# Shaping a minibinder for a putative pre-16S rRNA nuclease

The target is a putative pre-16S rRNA nuclease, or possibly one domain of it. Its binding site combines helices, loops and a little strand, with hydrophobic patches bordered by charged residues.

Target sequence: MAFRRGRRLALDIGSVRIGVAQCDPDGILATPLTTVSRRDGDERALTELHALIAEHEPIEIITGLPTSLDGQQRASAEAARSFAQVLAGQTDIPVREVDERFTTTQAHGVLQSAGRSSRQRREIVDSVAAVMILQAAIDQEKRTGQPAGSPIDTTEEP

Starting binder, with 65 residues and two helices: MTRAELLARIDRQFKENYRLAKTAIRIYRNAPDGGSAQAKADLALLEIFEKILIRKYKQFLREYN

Modelled complex:
């Protein structure tokens, strides 16, 4: 049973910021990498993400998938998924959604609504959320020998 | 990079992430809006992260041999 060796990136896609985490090729530890702003528009944010992809040469990009949401939280999650779908269509690097139920139900729900805290605190929480998503995906793959989560739905036959 | 250098780098990253978690927890506990549901949930997430780091570090030390 082989863990696929290679660097990974994980994204916690928020409405104004994207938390980014990365890991070593052996998947020993996920660490914070940076936060990408969406304030200047998604085209600029995507450009920054492509630069990170080129620099880090990941074998996979992982994003969180909320599994249970109410109305306003559902709209935010759908917007985040739409962003991930655009990114997936722009790169040959596989993009996968990983279930966020690894976090507690309490933390999961409030993470989706925590966008009003101070900038400094919000950036810390975004980085941690991305790290936790990535660490969960790595741990699952080491345990099962299979990639965590599911491919983003934008795959079409070329 | 050698295996020893990689493991030393990862050890430093564990310690840095632990310090980040402790600092963030302190900031949230001292925030003026610390009683809001949003602030409490952010704090709970950070506390879970801290516990996971401790568990992963113990596992790392064991697996490093």
């Amino acid at each position: 049973m082989a863990f696929r060796r290679g660097r990974r990136l994980a994204l916690d896609i928020g409405s104004v910021r994207i938390g980014v985490a990365q890991c070593d090729p052996d998947g020993i530890l996920a660490t914070p990498l940076t936060t990408v702003s969406r304030r200047d528009g998604d085209e600029r944010a995507l450009t920054e993400l492509h630069a990170l992809i080129a620099e880090h040469e990941p074998i996979e990009i992982i994003t969180g998938l909320p599994t249970s949401l109410d109305g306003q939280q559902r709209a935010s999650a759908e917007a985040a998924r739409s962003f991930a779908q655009v990114l997936a269509g722009q790169t040959d690097i596989p993009v996968r959604e990983v279930d966020e139920r690894f976090t507690t139900t309490q933390a999961h729900g409030v993470l989706q609504s925590a966008g009003r805290s101070s900038r400094q605190r919000r950036e810390i929480v975004d980085s941690v959320a991305a790290v936790m998503i990535l660490q969960a995906a790595i741990d699952q793959e080491k345990r099962t020998g299979q990639p965590a989560g599911s491919p983003i739905d934008t795959t079409e036959e070329p | 990079m050698t295996r020893a250098e990689l493991l030393a780098r990862i050890d430093r990253q564990f310690k840095e992430n632990y310090r980040l978690a402790k600092t963030a927890i302190r900031i949230y506990r001292n925030a003026p809006d610390g009683g809001s549901a949003q602030a409490k949930a952010d704090l709970a997430l950070l506390e879970i992260f801290e516990k996971i780091l401790i568990r992963k570090y113990k596992q790392f030390l064991r697996e490093y041999n």

Nothing here has been assayed: the structures and all effects on binding are a model's predictions. Each variant is compared with its parent, the best design so far, and its mutations carry forward only if it becomes the new parent. Mutations are always in the binder.

## 1. Tyr28Ile

Problem: Binder Tyr28, in helix 1, rests against target Arg121 and Val125 and hydrogen-bonds to the Arg121 backbone. What does isoleucine do here?

Solution: Predicted affinity holds steady. Ile28 keeps only the packing against Arg121, which suggests the hydrogen bond is dispensable.

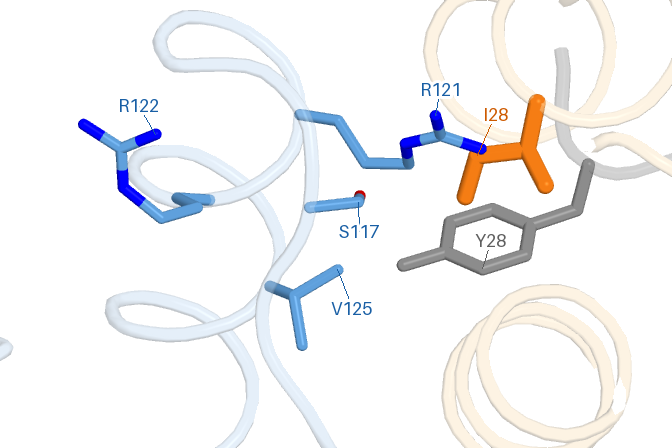
Tyr28Ile, with the old side chain gray, the new one orange, and target residues including Arg121 and Val125 blue. These views use one predicted model apiece and draw its polar contacts as dashes; the text follows the consensus of the predictions, so the two can differ.

## 2. Tyr28Asp and Leu46Phe

Problem: What if the same tyrosine becomes aspartate while Leu46, touching target Val128 from helix 2, becomes phenylalanine?

Solution: The pair is predicted to destabilize the complex severely. No reliable pose emerges. A charge beside hydrophobic surface may be costly, but neither mutation is tested alone.

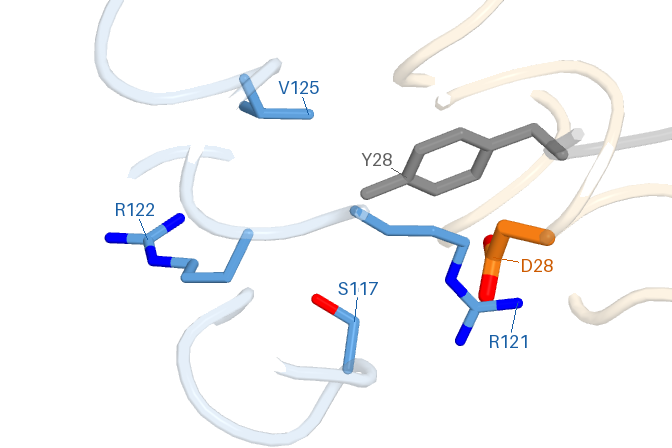
Tyr28Asp overlaid on the parent's pose, near target Arg121 and Val125.

## 3. Phe14Leu

Problem: Phe14, in binder helix 1, leans on target loop residue Leu29. How does leucine compare?

Solution: Predicted affinity falls. The binder cannot be placed with confidence, so it is only an inference that this loop prefers a flat ring.

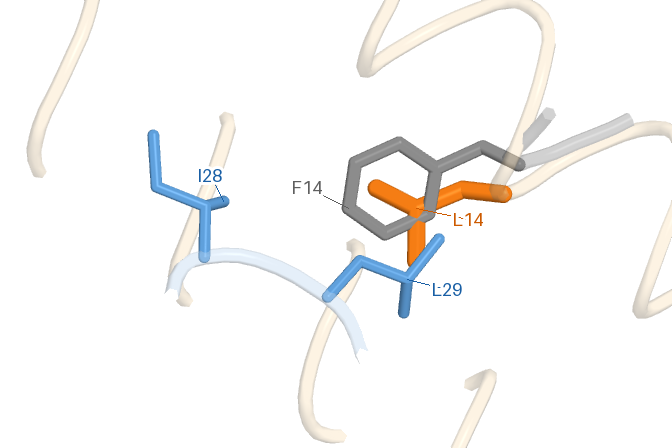
Phe14Leu beside target Ile28 and Leu29.

## 4. Ala31Leu and Phe49Val

Problem: Binder loop residue Ala31 grazes target Arg121, while Phe49 in helix 2 meets target Val128, Val131 and Met132. What follows from enlarging the first and shrinking the second?

Solution: The result is computed to be strongly unfavorable, and the pose is uncertain. Valine may leave the hydrophobic patch unfilled, though Leu31 could also contribute.

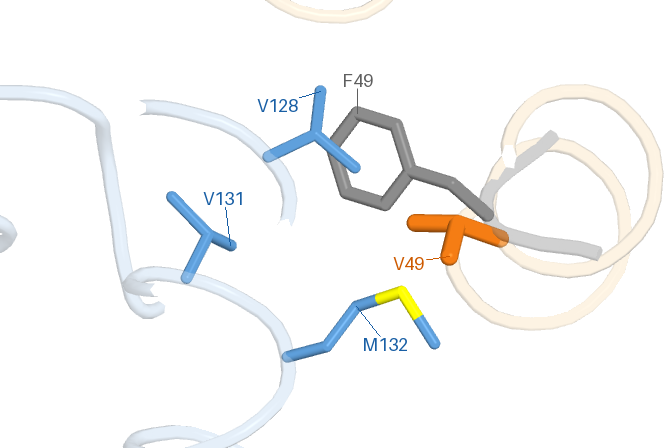
Phe49Val overlaid on the parent's pose, with target Val128, Val131 and Met132.

## 5. Leu6Tyr

Problem: Leu6, early in binder helix 1, scarcely reaches target Asp26. What happens with tyrosine?

Solution: The modelled interface improves, and this variant becomes the parent. Tyr6 lies along target Asp24, Pro25 and Asp26, hydrogen-bonding to both aspartates and the Asp26 backbone. A ring bearing a hydrogen-bond donor probably suits this acidic loop.

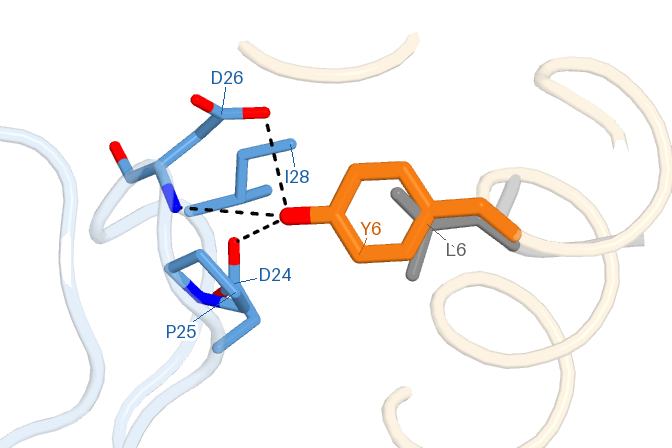
Leu6Tyr with target Asp24, Pro25 and Asp26.

## 6. Ile52Met

Problem: Binder Ile52, in helix 2, contacts target Met132. Does an unbranched methionine make a difference?

Solution: Predicted affinity rises, so Met52 is kept. It touches both Met132 and target Gln135, perhaps through its greater reach. Binder Leu45 and Ile48 lose contact with Met132, but a potentially repulsive approach of binder Arg9 to target Arg7 also disappears.

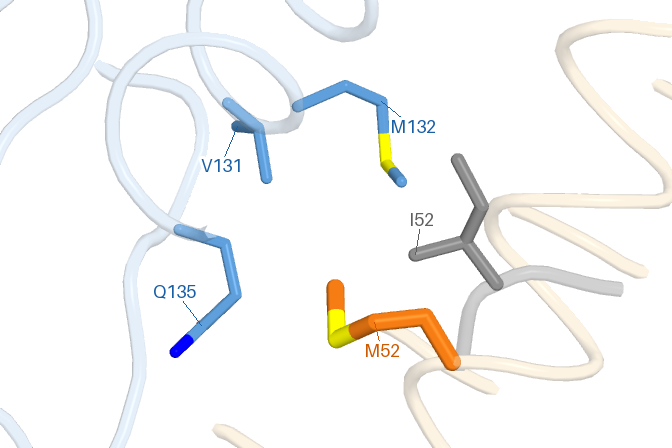
Ile52Met near target Met132 and Gln135.

## 7. Phe14Met and Leu45Phe

Problem: Binder Phe14 now touches target Ile28 and Leu29, and Leu45 in helix 2 meets target Phe102, Val128 and Ala129. How do methionine at 14 and phenylalanine at 45 fare?

Solution: Together they are expected to reduce affinity. Phe45 spreads across more surface, including target Ala107, Leu111 and Met132, but Met14 retains only Leu29, and binder Ala24 leaves target Ile124. Losing the ring at 14 may be responsible, echoing Phe14Leu, although the effects cannot be separated.

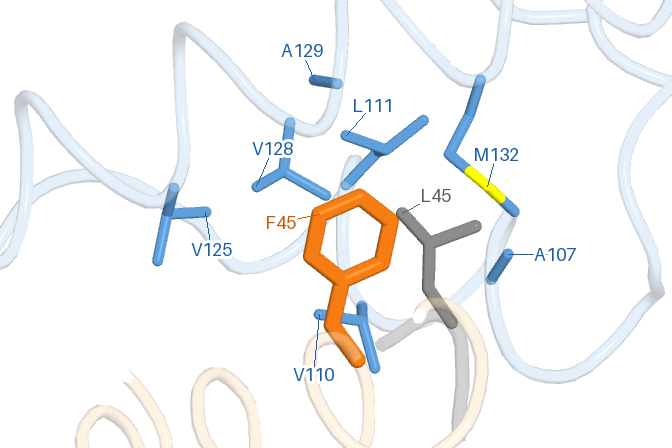
Leu45Phe among target Ala107, Leu111, Val125, Val128, Ala129 and Met132.

## 8. Ala24Leu and Leu46Tyr

Problem: Binder Ala24, in helix 1, touches target Ile124, and binder Leu46 touches target Val125 and Val128. What if both grow?

Solution: The pair is computed to be neutral. Leu24 stays on Ile124, Tyr46 keeps only Val125, and binder Ile27 and Tyr28 lose packing contacts. The added bulk seems to bring no net gain.

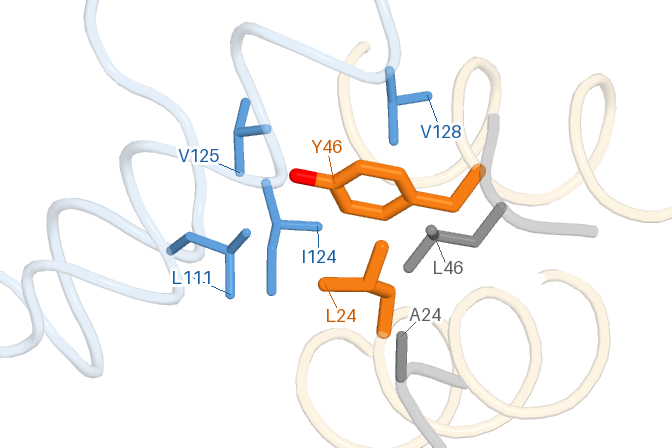
Leu46Tyr and Ala24Leu with target Ile124, Val125 and Val128.

## 9. Ala24Met and Ile48Arg

Problem: Binder Ala24 sits on target Ile124, and Ile48 in helix 2 on target Phe102. What do methionine and arginine bring?

Solution: They are predicted to stabilize the complex, and both join the parent. Met24 spans target Arg121 and Ile124, while Arg48 stays against Phe102. Binder Phe49 gains target Pro32, although binder Asp33 loses its salt bridge to Arg121 and Leu46 leaves target Val128. Long, flexible side chains may fit these spots, but neither can be credited alone.

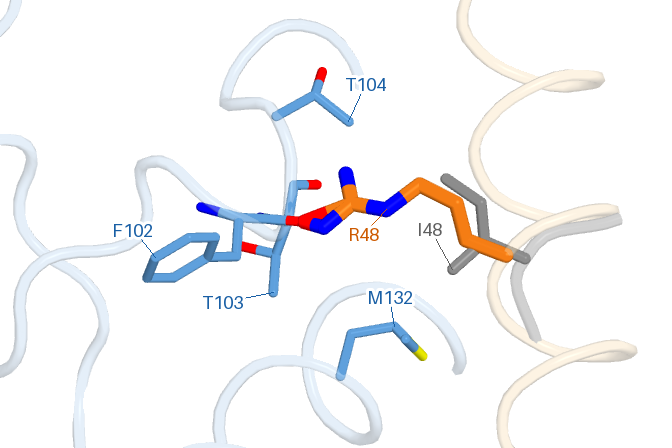
Ile48Arg beside target Phe102, Thr103 and Thr104.

## 10. Leu20Tyr

Problem: Leu20, in binder helix 1, also rests on target Ile124. What is the effect of tyrosine?

Solution: The modelled interface deteriorates. Tyr20 keeps Ile124 and adds packing and a backbone hydrogen bond at target Arg121. However, binder Met24 and Tyr28 lose packing, and binder Asp42 loses its salt bridge to target Arg122. The ring probably displaces useful neighbors.

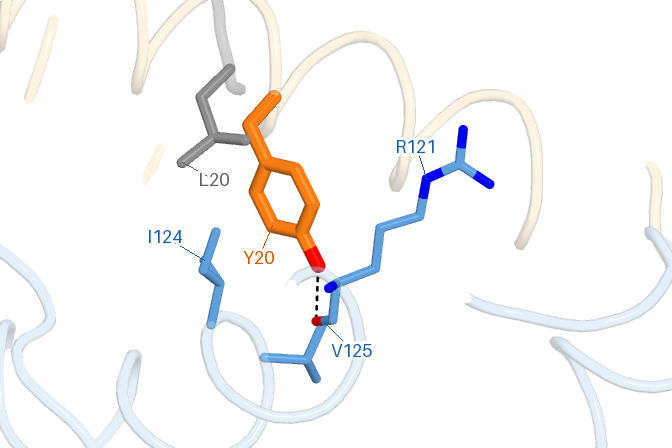
Leu20Tyr with target Arg121, Ile124 and Val125.

## 11. Gln38Glu

Problem: Binder Gln38, in helix 2, touches target Val110. Does a negative charge matter here?

Solution: Predicted affinity hardly moves. Glu38 trades that contact for a salt bridge with target Arg122, apparently an even exchange.

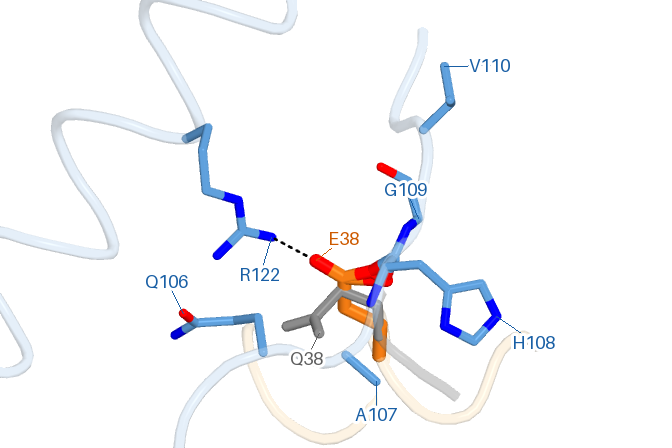
Gln38Glu near target Val110 and Arg122.

## 12. Phe14His

Problem: What if histidine replaces binder Phe14, which lies against target Ile28 and Leu29?

Solution: Affinity is expected to stay about the same. His14 keeps only Leu29, while binder Asn17 gains a hydrogen bond to target Thr31 and binder Tyr28 reaches target Leu111. Set beside the leucine and methionine variants, this hints that a flat ring matters more than hydrophobicity.

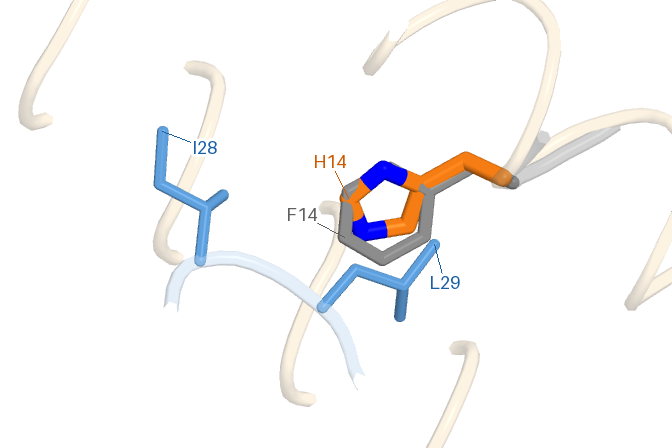
Phe14His next to target Ile28 and Leu29.

## 13. Tyr64Asn

Problem: Tyr64, at the end of binder helix 2, contacts target Ile28. How does the smaller asparagine do?

Solution: The computed effect is negligible. Asn64 makes no lasting target contact, so this position probably contributes little.

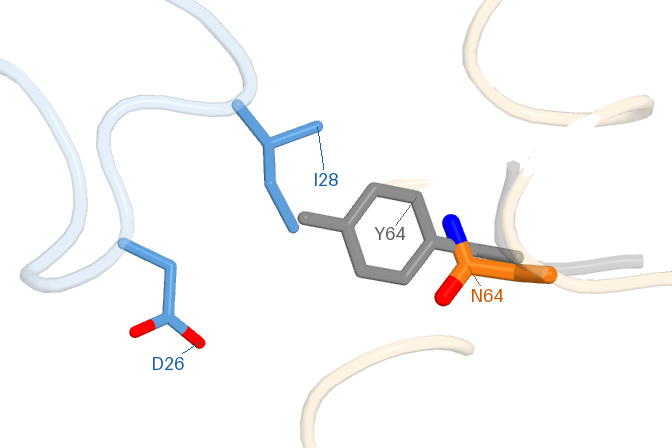
Tyr64Asn with target Asp26 and Ile28.

## 14. Gln13Leu and Tyr28Trp

Problem: In binder helix 1, Gln13 meets target Thr31 and Tyr28 meets target Val125. What comes of making both more hydrophobic?

Solution: The modelled interface is no better or worse. Leu13 only brushes target Leu29 and Thr31, while Trp28 covers target Arg121 and Val125. The mutations may each be neutral, or may cancel.

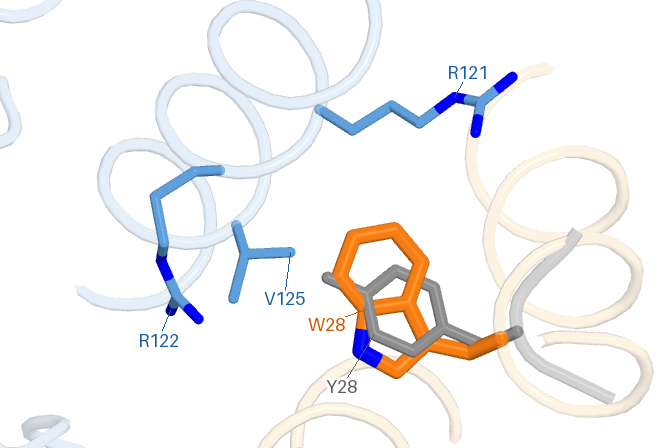
Tyr28Trp beside target Arg121, Arg122 and Val125.

## 15. Gln38Arg

Problem: What about a positive charge in place of binder Gln38, against target Val110?

Solution: Predicted affinity is essentially unchanged. Arg38 skims target Gly109 and Val110, and binder Arg48 gains a hydrogen bond to the backbone of target Thr104. Position 38 appears indifferent to charge.

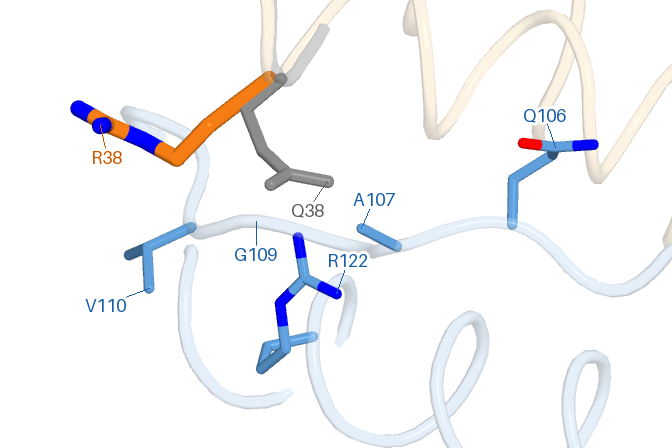
Gln38Arg near target Gly109 and Val110.

## 16. Ala41Gln

Problem: Binder Ala41, in helix 2, touches target Gln106. What does a longer, polar side chain do?

Solution: This mutation is computed to be neutral. Gln41 finds no consistent partner on the target, suggesting the original contact is minor.

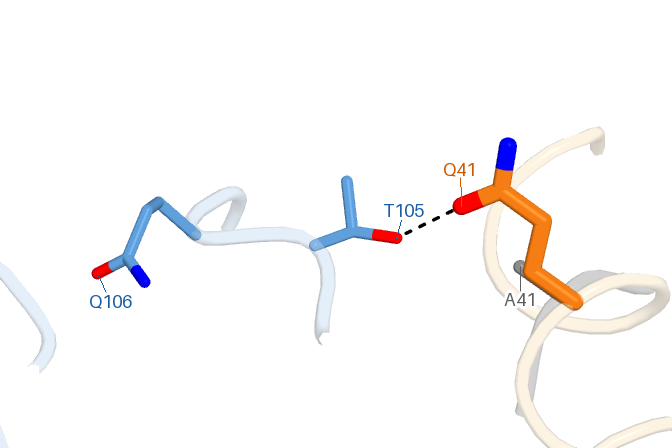
Ala41Gln with target Thr105 and Gln106.

## The resulting design

Variant 9 is the best overall. It carries Leu6Tyr, Ala24Met, Ile48Arg and Ile52Met, and its confidently modelled interface is computed to be far more favorable than the starting one.

Final sequence: MTRAEYLARIDRQFKENYRLAKTMIRIYRNAPDGGSAQAKADLALLERFEKMLIRKYKQFLREYN

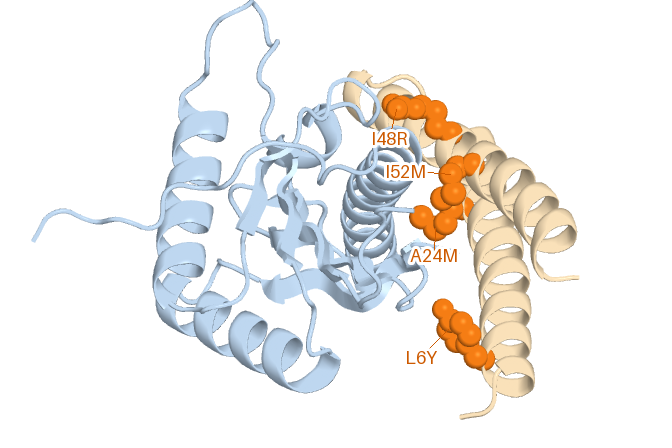
The final complex, with the target pale blue, the binder pale orange, and side chains that differ from the start as orange spheres.

## What this target wants

At the target loop from Asp24 to Leu29, the predictions favor tyrosine at binder position 6, to hydrogen-bond with the aspartates, and a flat ring at 14. Binder Ile10 and Phe60 add packing against target Ile28.

Along the target's helical face, they favor keeping Phe49 on target Val128, Val131 and Met132, with a flexible methionine at 52. Met24 and Arg48 are supported as a pair, and position 28 appears to accept various sizeable hydrophobic side chains. Salt bridges link binder Asp42 to target Arg122, and binder Arg55 and Lys56 to target Asp139, though no variant mutates these residues. Binder positions 38, 41 and 64 tolerate the changes tried.

The predictions argue against leucine at 14 and tyrosine at 20 and, from paired mutations only, against methionine at 14, aspartate at 28 and valine at 49. Extra contacts at one position need not raise predicted affinity, so each should be weighed against what the rest of the binder gives up.